Scientist: The binder covers a largely helical surface, rich in aromatic and aliphatic side chains, on a Eubacteriales protein with a Firmicutes-type TetR regulator C-terminal domain.

The target is: MEEIREVCNYFYENRNFYRKALKVEGQNSFSEHFREYCEPILKFRLSNYLLGDDIDDFELNFFTDAIVCTIERWLLEKDCMTSDELVDRLLRLVRRSTETLHEELNPKE

The starting minibinder is: SEEELEEEMDALVDFFEEKVEENPGEFSDEAKEALERVRAAIGKSKEERRALIKELLAEAQGNPLAQLMLLVLYLVFVN

Predicted complex (target, then binder):
Amino acid sequence: MEEIREVCNYFYENRNFYRKALKVEGQNSFSEHFREYCEPILKFRLSNYLLGDDIDDFELNFFTDAIVCTIERWLLEKDCMTSDELVDRLLRLVRRSTETLHEELNPKE
Amino acid sequence: SEEELEEEMDALVDFFEEKVEENPGEFSDEAKEALERVRAAIGKSKEERRALIKELLAEAQGNPLAQLMLLVLYLVFVN
């Protein structure tokens, strides 16, 4: 997880640069490459983070998509939060959501 | 395992080499050379891989797509 924080911090420190890159729309845009390059690695890392939580592929894809979209939105925001706060909030949301869903589907097991 | 990590690293370099070939106008010769240096570092220590990618990021200043590639490589290479 530390490597993910380091990468997010690199985005944060250079956010004006990446914000401009993300705003250029069109075929083969930076935004399309952002998702294409990040999604598989984030999905793999998230799978390892949630190992033992009995998460299925549908849930894994849902959280992966949400994380990629959230990072893009975060870089586009005028007053974006720090990278550490972003990562902490994302991990907390994923962990709490998976725990709540597991409890509802398999109570008292 | 260390072997599984090296296979993941090698596959990620293959992935980006394909992307560079698919997007010839968007990647420079420097990006191709960077990928060669990254692949040569697979057998090196984690600290050596980290230092290399940070050096390459500095060399790619002003090129967001090359930096994105290097940041994704960072996630695997310094895991």

Colleague: Every structure and binding outcome here is predicted, and nothing is measured. Each variant changes the incumbent, the best binder so far, and is compared with it.

Scientist: What happens with p.Asn23Phe in a loop, plus p.Leu65Met and p.Gln67Phe in helix 4?

Colleague: Computed binding goes down sharply, and the binder has no reliable placement. Gln67 hydrogen-bonds to target Tyr10 and Tyr18, which phenylalanine cannot do, though any of the three changes could be responsible.

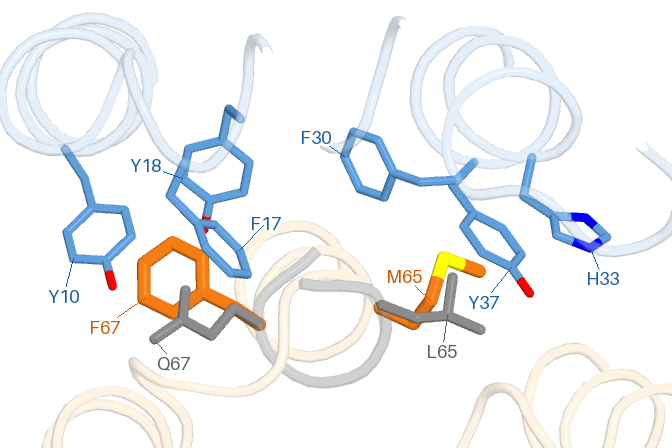
Changes p.Gln67Phe and p.Leu65Met, old side chains gray and new orange, with target Tyr10, Tyr18, His33 and Tyr37 in blue. The close-ups each come from a single predicted structure, whose polar contacts are dashed; some don't hold up in repeat predictions, and the text doesn't count them.

Scientist: And p.Phe16Trp in helix 1 with p.Val72Ala in helix 4?

Colleague: Computed binding goes far down, leaving the pose uncertain. Both original residues rest against target Tyr37, so enlarging one while shrinking the other may spoil that fit.

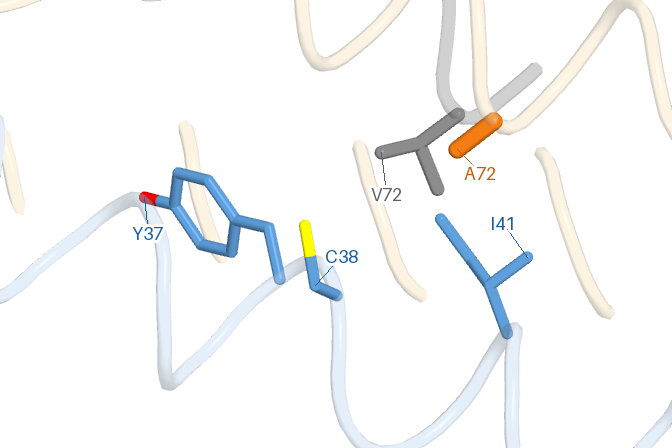
Change p.Val72Ala beside target Tyr37, Cys38 and Ile41.

Scientist: What about p.Glu8Asp in helix 1 and p.Phe27Leu in a loop?

Colleague: They send computed binding steeply down. The shorter aspartate loses Glu8's contact with target Phe44, while Leu27, like phenylalanine, only grazes target Tyr37. Binder Phe15 also leaves that ring.

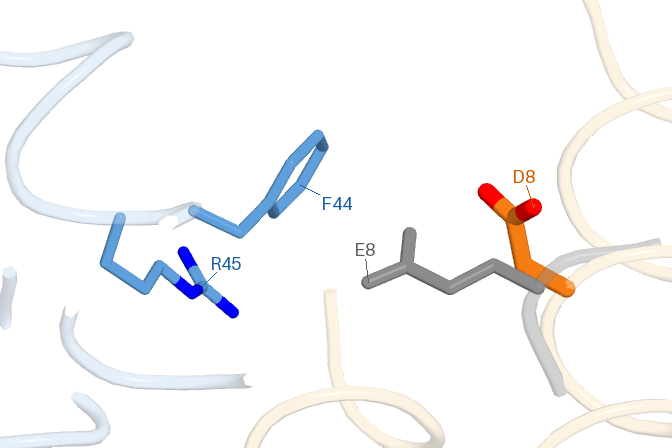
Change p.Glu8Asp near target Phe44 and Arg45.

Scientist: How do p.Lys19Ile, in helix 1, and p.Val72Ile fare?

Colleague: Computed binding drops a long way. Ile72 adds contacts with target Cys38 and Ile41, but Ile19 gives up the salt bridge to target Glu36, which may cost more than the packing returns.

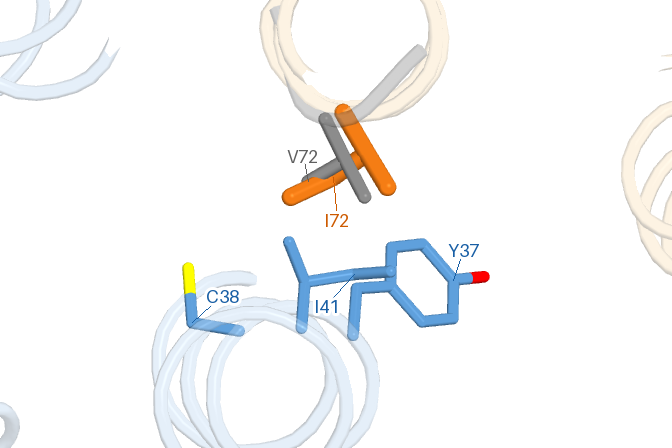
Change p.Val72Ile with target Tyr37, Cys38 and Ile41.

Scientist: And p.Glu8Leu with p.Tyr74Phe in helix 4?

Colleague: There is a large fall in computed binding. Leu8 still meets target Phe44, but Phe74 loses contact with target Glu3 and the hydrogen bond to target Glu6. The hydroxyl probably suits this acidic patch.

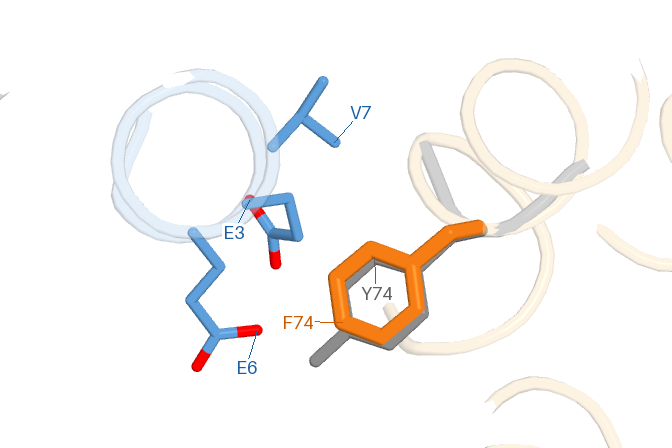
Change p.Tyr74Phe beside target Glu3, Glu6 and Val7.

Scientist: What of p.Glu8Pro with p.Gln67Lys?

Colleague: Computed binding goes down heavily, without a dependable pose. Proline may distort helix 1, and lysine brings a charge where glutamine bonds to the target's tyrosines.

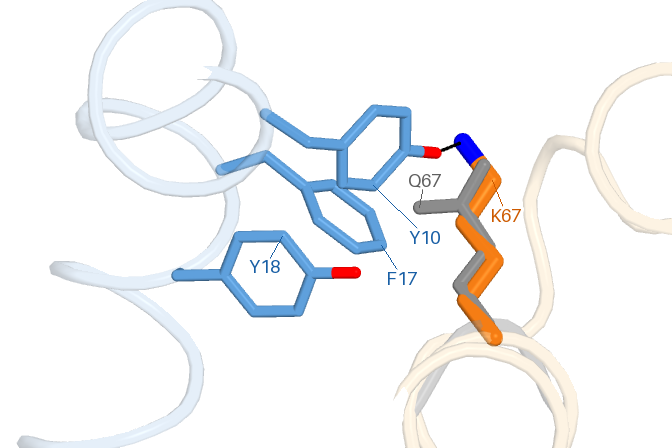
Change p.Gln67Lys with target Tyr10, Phe17 and Tyr18.

Scientist: How about the loop changes p.Gln61Lys and p.Gly62Asp, with p.Leu65Tyr?

Colleague: Computed binding goes up, and this becomes the incumbent. Leu65 lies against target His33 and Tyr37. Tyr65 keeps the histidine contact, packs against target Phe30 and hydrogen-bonds to its backbone. Both new loop residues merely brush target Phe17, so tyrosine's ring and hydroxyl offer a plausible explanation, though their effect is not isolated.

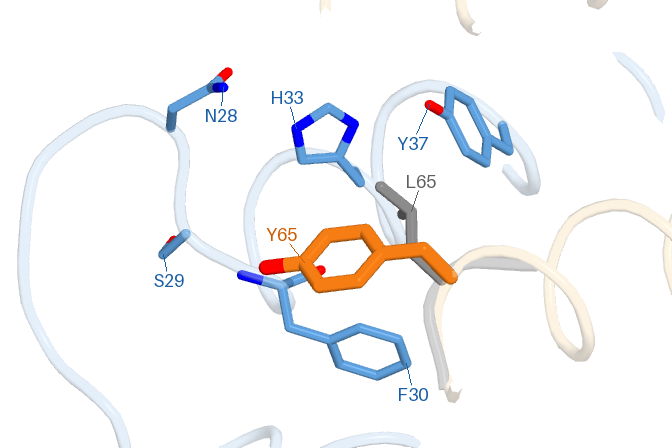
Change p.Leu65Tyr among target Phe30, His33 and Tyr37.

Scientist: And p.Gln67Thr with p.Val72Met?

Colleague: Up goes computed binding, and both are kept. The compact Thr67 retains a hydrogen bond to target Tyr18. Val72 touches target Tyr37 and Ile41 at this stage, whereas Met72 meets target Cys38 and Ile41. Its long, flexible chain may fit that nonpolar patch better, and helix 1 also gains contacts nearby.

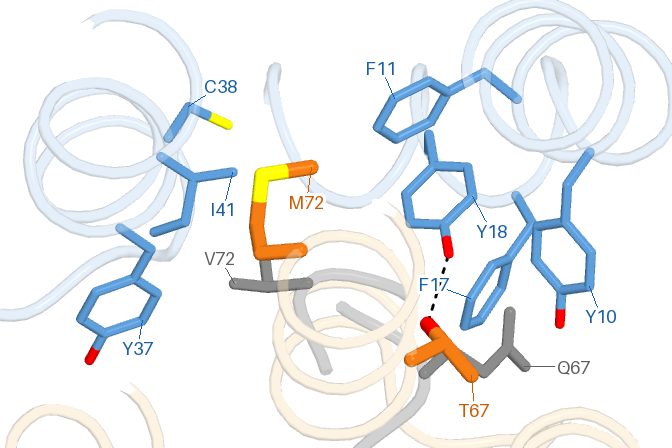
Changes p.Val72Met and p.Gln67Thr with target Tyr18, Tyr37, Cys38 and Ile41.

Scientist: What about p.Leu57Glu in helix 3, p.Lys61Arg, and p.Leu75Met in helix 4?

Colleague: Computed binding plunges, and no convincing complex forms. Leu57 covers target Tyr10, where a carboxylate may be unwelcome. Leu75 nestles among target Ile4, Val7 and Ile41, a fit methionine might disturb.

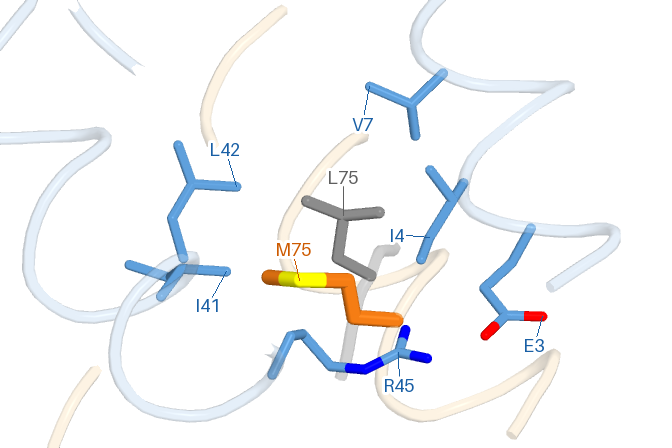
Change p.Leu75Met, overlaid on the earlier design's pose, with target Ile4, Val7, Ile41 and Arg45.

Scientist: And p.Phe27Met with p.Arg50Tyr in helix 3?

Colleague: That takes computed binding far down. Phe27 now packs against target Tyr37, which methionine hardly reaches. Tyr50 loses arginine's light contact with target Glu6, along with the complementary charge.

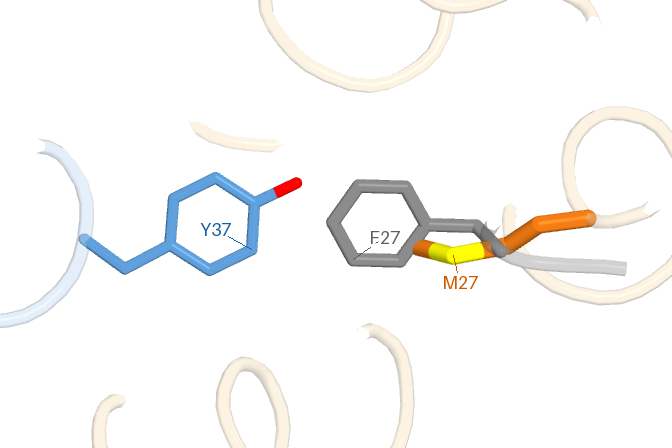
Change p.Phe27Met beside target Tyr37.

Scientist: What do p.Phe27Gln and p.Lys61Glu do?

Colleague: Computed binding goes down sharply. Gln27 abandons target Tyr37, again suggesting that an aromatic ring belongs there. Glu61 reverses a charge and loses a faint contact with target Tyr10.

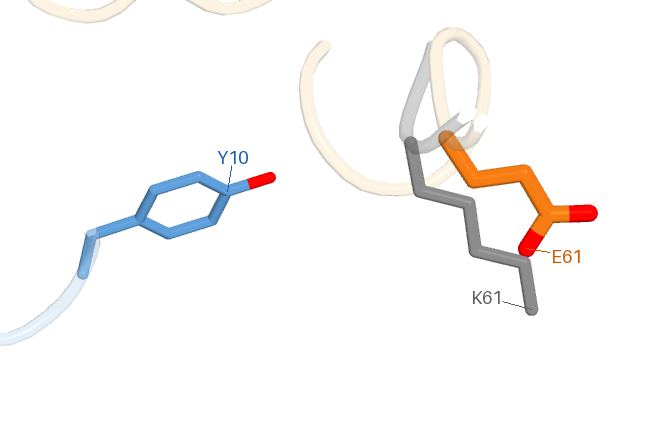
Change p.Lys61Glu near target Tyr10.

Scientist: How about p.Glu26Leu in a loop and p.Asn79Gln at the C-terminus?

Colleague: Computed binding goes up, so both carry forward. Glu26 only skims target Asn28, while Leu26 lays a nonpolar surface against target His33. Gln79, a carbon longer than asparagine, turns glancing contacts with target Glu3 and Arg45 into packing and hydrogen-bonds to the arginine. Either could help.

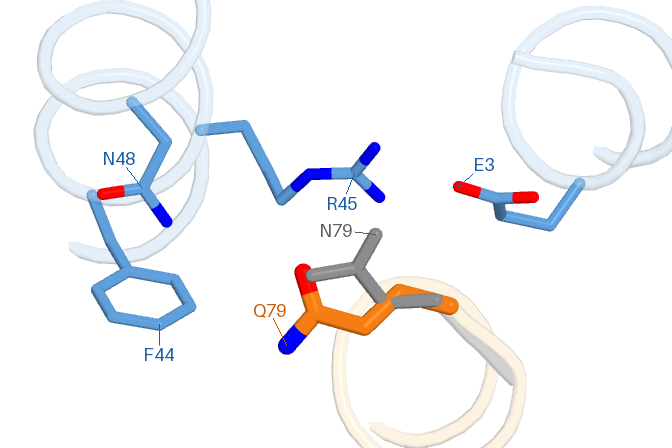
Change p.Asn79Gln with target Glu3, Phe44, Arg45 and Asn48.

Scientist: And p.Leu71Ala with p.Tyr74Glu, both in helix 4?

Colleague: Computed binding falls steeply, with the placement unresolved. Alanine is probably too small to replace Leu71 against target Val7, Tyr10 and Phe11, and Glu74 may repel target Glu3 and Glu6.

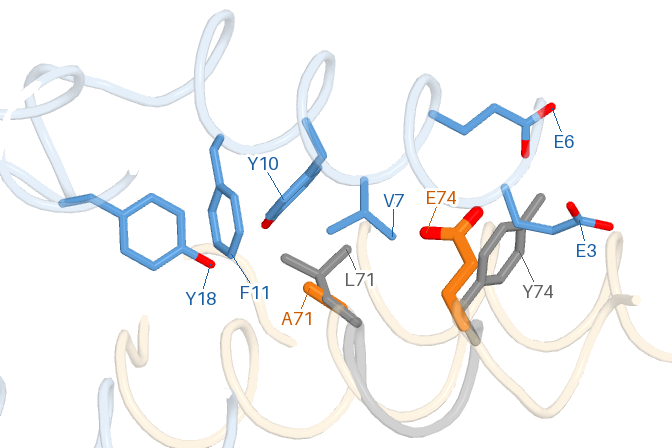
Changes p.Leu71Ala and p.Tyr74Glu with target Glu3, Glu6, Val7, Tyr10 and Phe11.

Scientist: What about p.Leu12Asn in helix 1 and p.Val78Glu in helix 4?

Colleague: Computed binding goes down. Polar Asn12 keeps little of leucine's packing against target Ile41. Val78 scarcely meets target Glu3, but Glu78 presses a like charge against it.

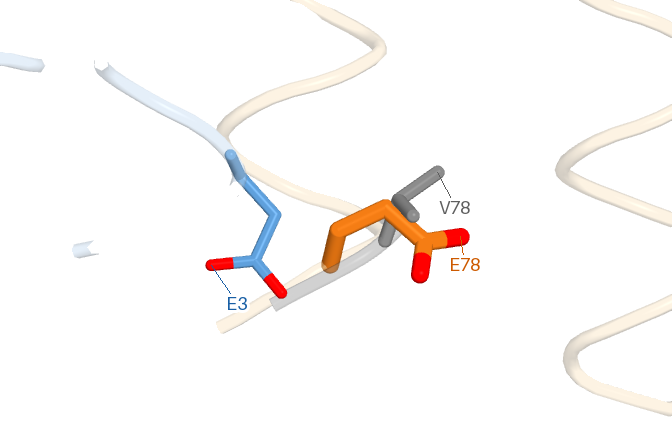
Change p.Val78Glu beside target Glu3.

Scientist: And p.Leu26Glu with p.Thr67Asp?

Colleague: The pair drives computed binding far down. Reverting position 26 removes its packing against target His33. Asp67 hydrogen-bonds to target Tyr10 instead of Tyr18, and its charge may be costly among aromatic rings.

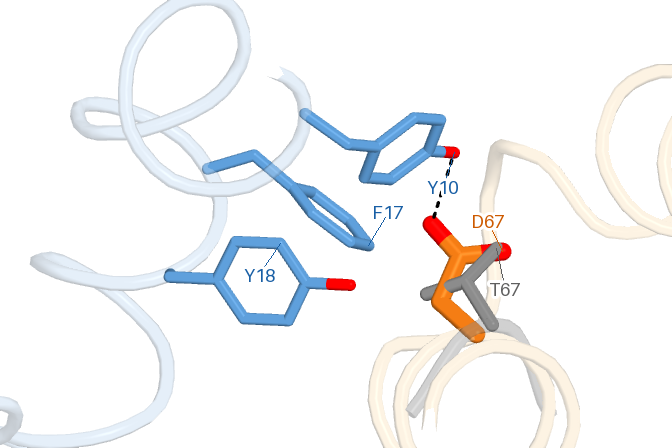
Change p.Thr67Asp among target Tyr10, Phe17 and Tyr18.

Scientist: How do p.Leu68Thr and p.Tyr74Gln, in helix 4, compare?

Colleague: Computed binding goes down greatly. Leu68 touches target Phe11, Phe30, Phe34 and Tyr37, and the smaller, polar threonine loses the first two. Gln74 hydrogen-bonds to target Glu3 and Glu6 but packs less, suggesting that such bonds do not replace the lost packing.

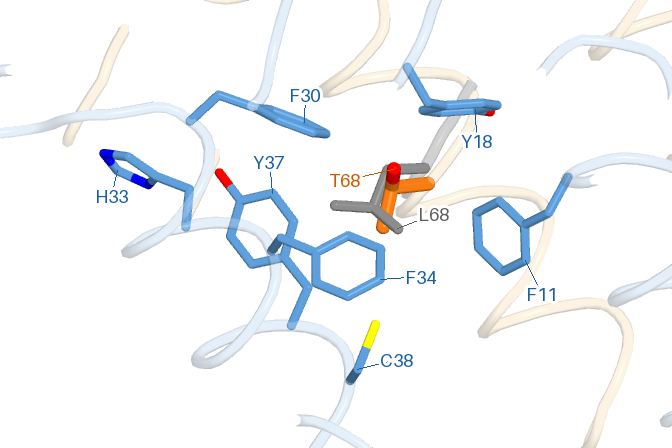
Change p.Leu68Thr with target Phe11, Phe30, Phe34 and Tyr37.

Scientist: What about p.Lys19Tyr with p.Leu75Ile?

Colleague: Here computed binding goes down. Tyr19 trades the salt bridge with target Glu36 for a hydrogen bond to target His33. Ile75, branched nearer the backbone, loses target Glu3 and Ile4, as well as the backbone hydrogen bond to target Arg45.

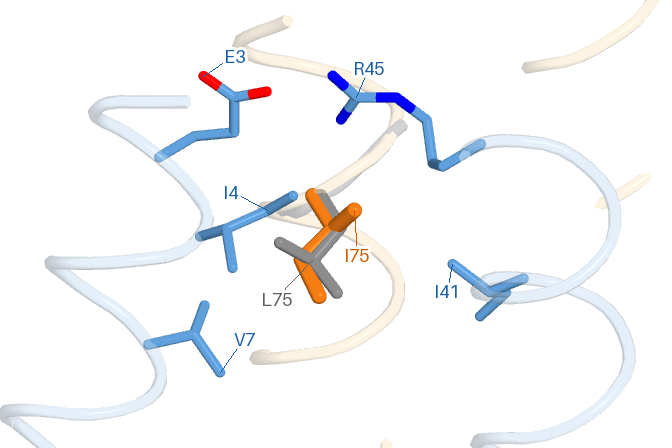
Change p.Leu75Ile with target Glu3, Ile4, Val7, Ile41 and Arg45.

Scientist: Which design is best overall?

Colleague: The one carrying p.Glu26Leu, p.Gln61Lys, p.Gly62Asp, p.Leu65Tyr, p.Gln67Thr, p.Val72Met and p.Asn79Gln. Its computed binding is far above the start's, with a confidently predicted interface.

Its sequence is: SEEELEEEMDALVDFFEEKVEENPGLFSDEAKEALERVRAAIGKSKEERRALIKELLAEAKDNPYATLMLLMLYLVFVQ

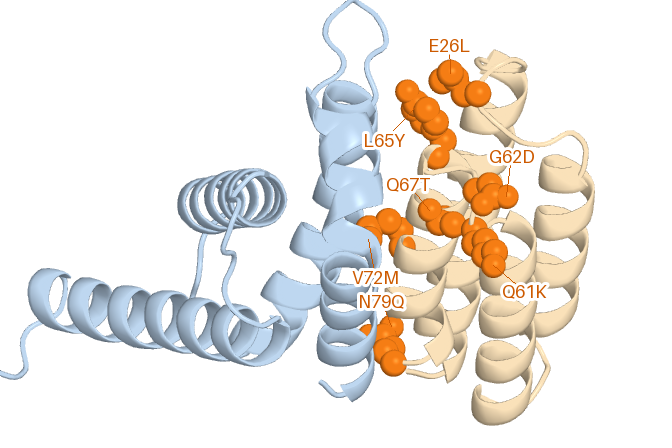
The final complex, target pale blue and binder pale orange, with side chains that differ from the start as orange spheres.

Scientist: So what does this target want?

Colleague: Because the changes come in groups, single-position preferences are inferences. The predictions favor a hydrophobic face on helix 4, built from Leu68, Leu71, Met72 and Leu75, flanked by binder Leu12, Leu26, Phe27 and Leu57. They favor neutral side chains that both pack and hydrogen-bond, as binder Tyr65, Thr67, Tyr74 and Gln79 do, and positive partners for target Glu6 and Glu36. They disfavor shrinking the central leucines, removing the ring at binder position 27, placing charge or a bulky ring at 67, and setting acids beside target Glu3 and Glu6.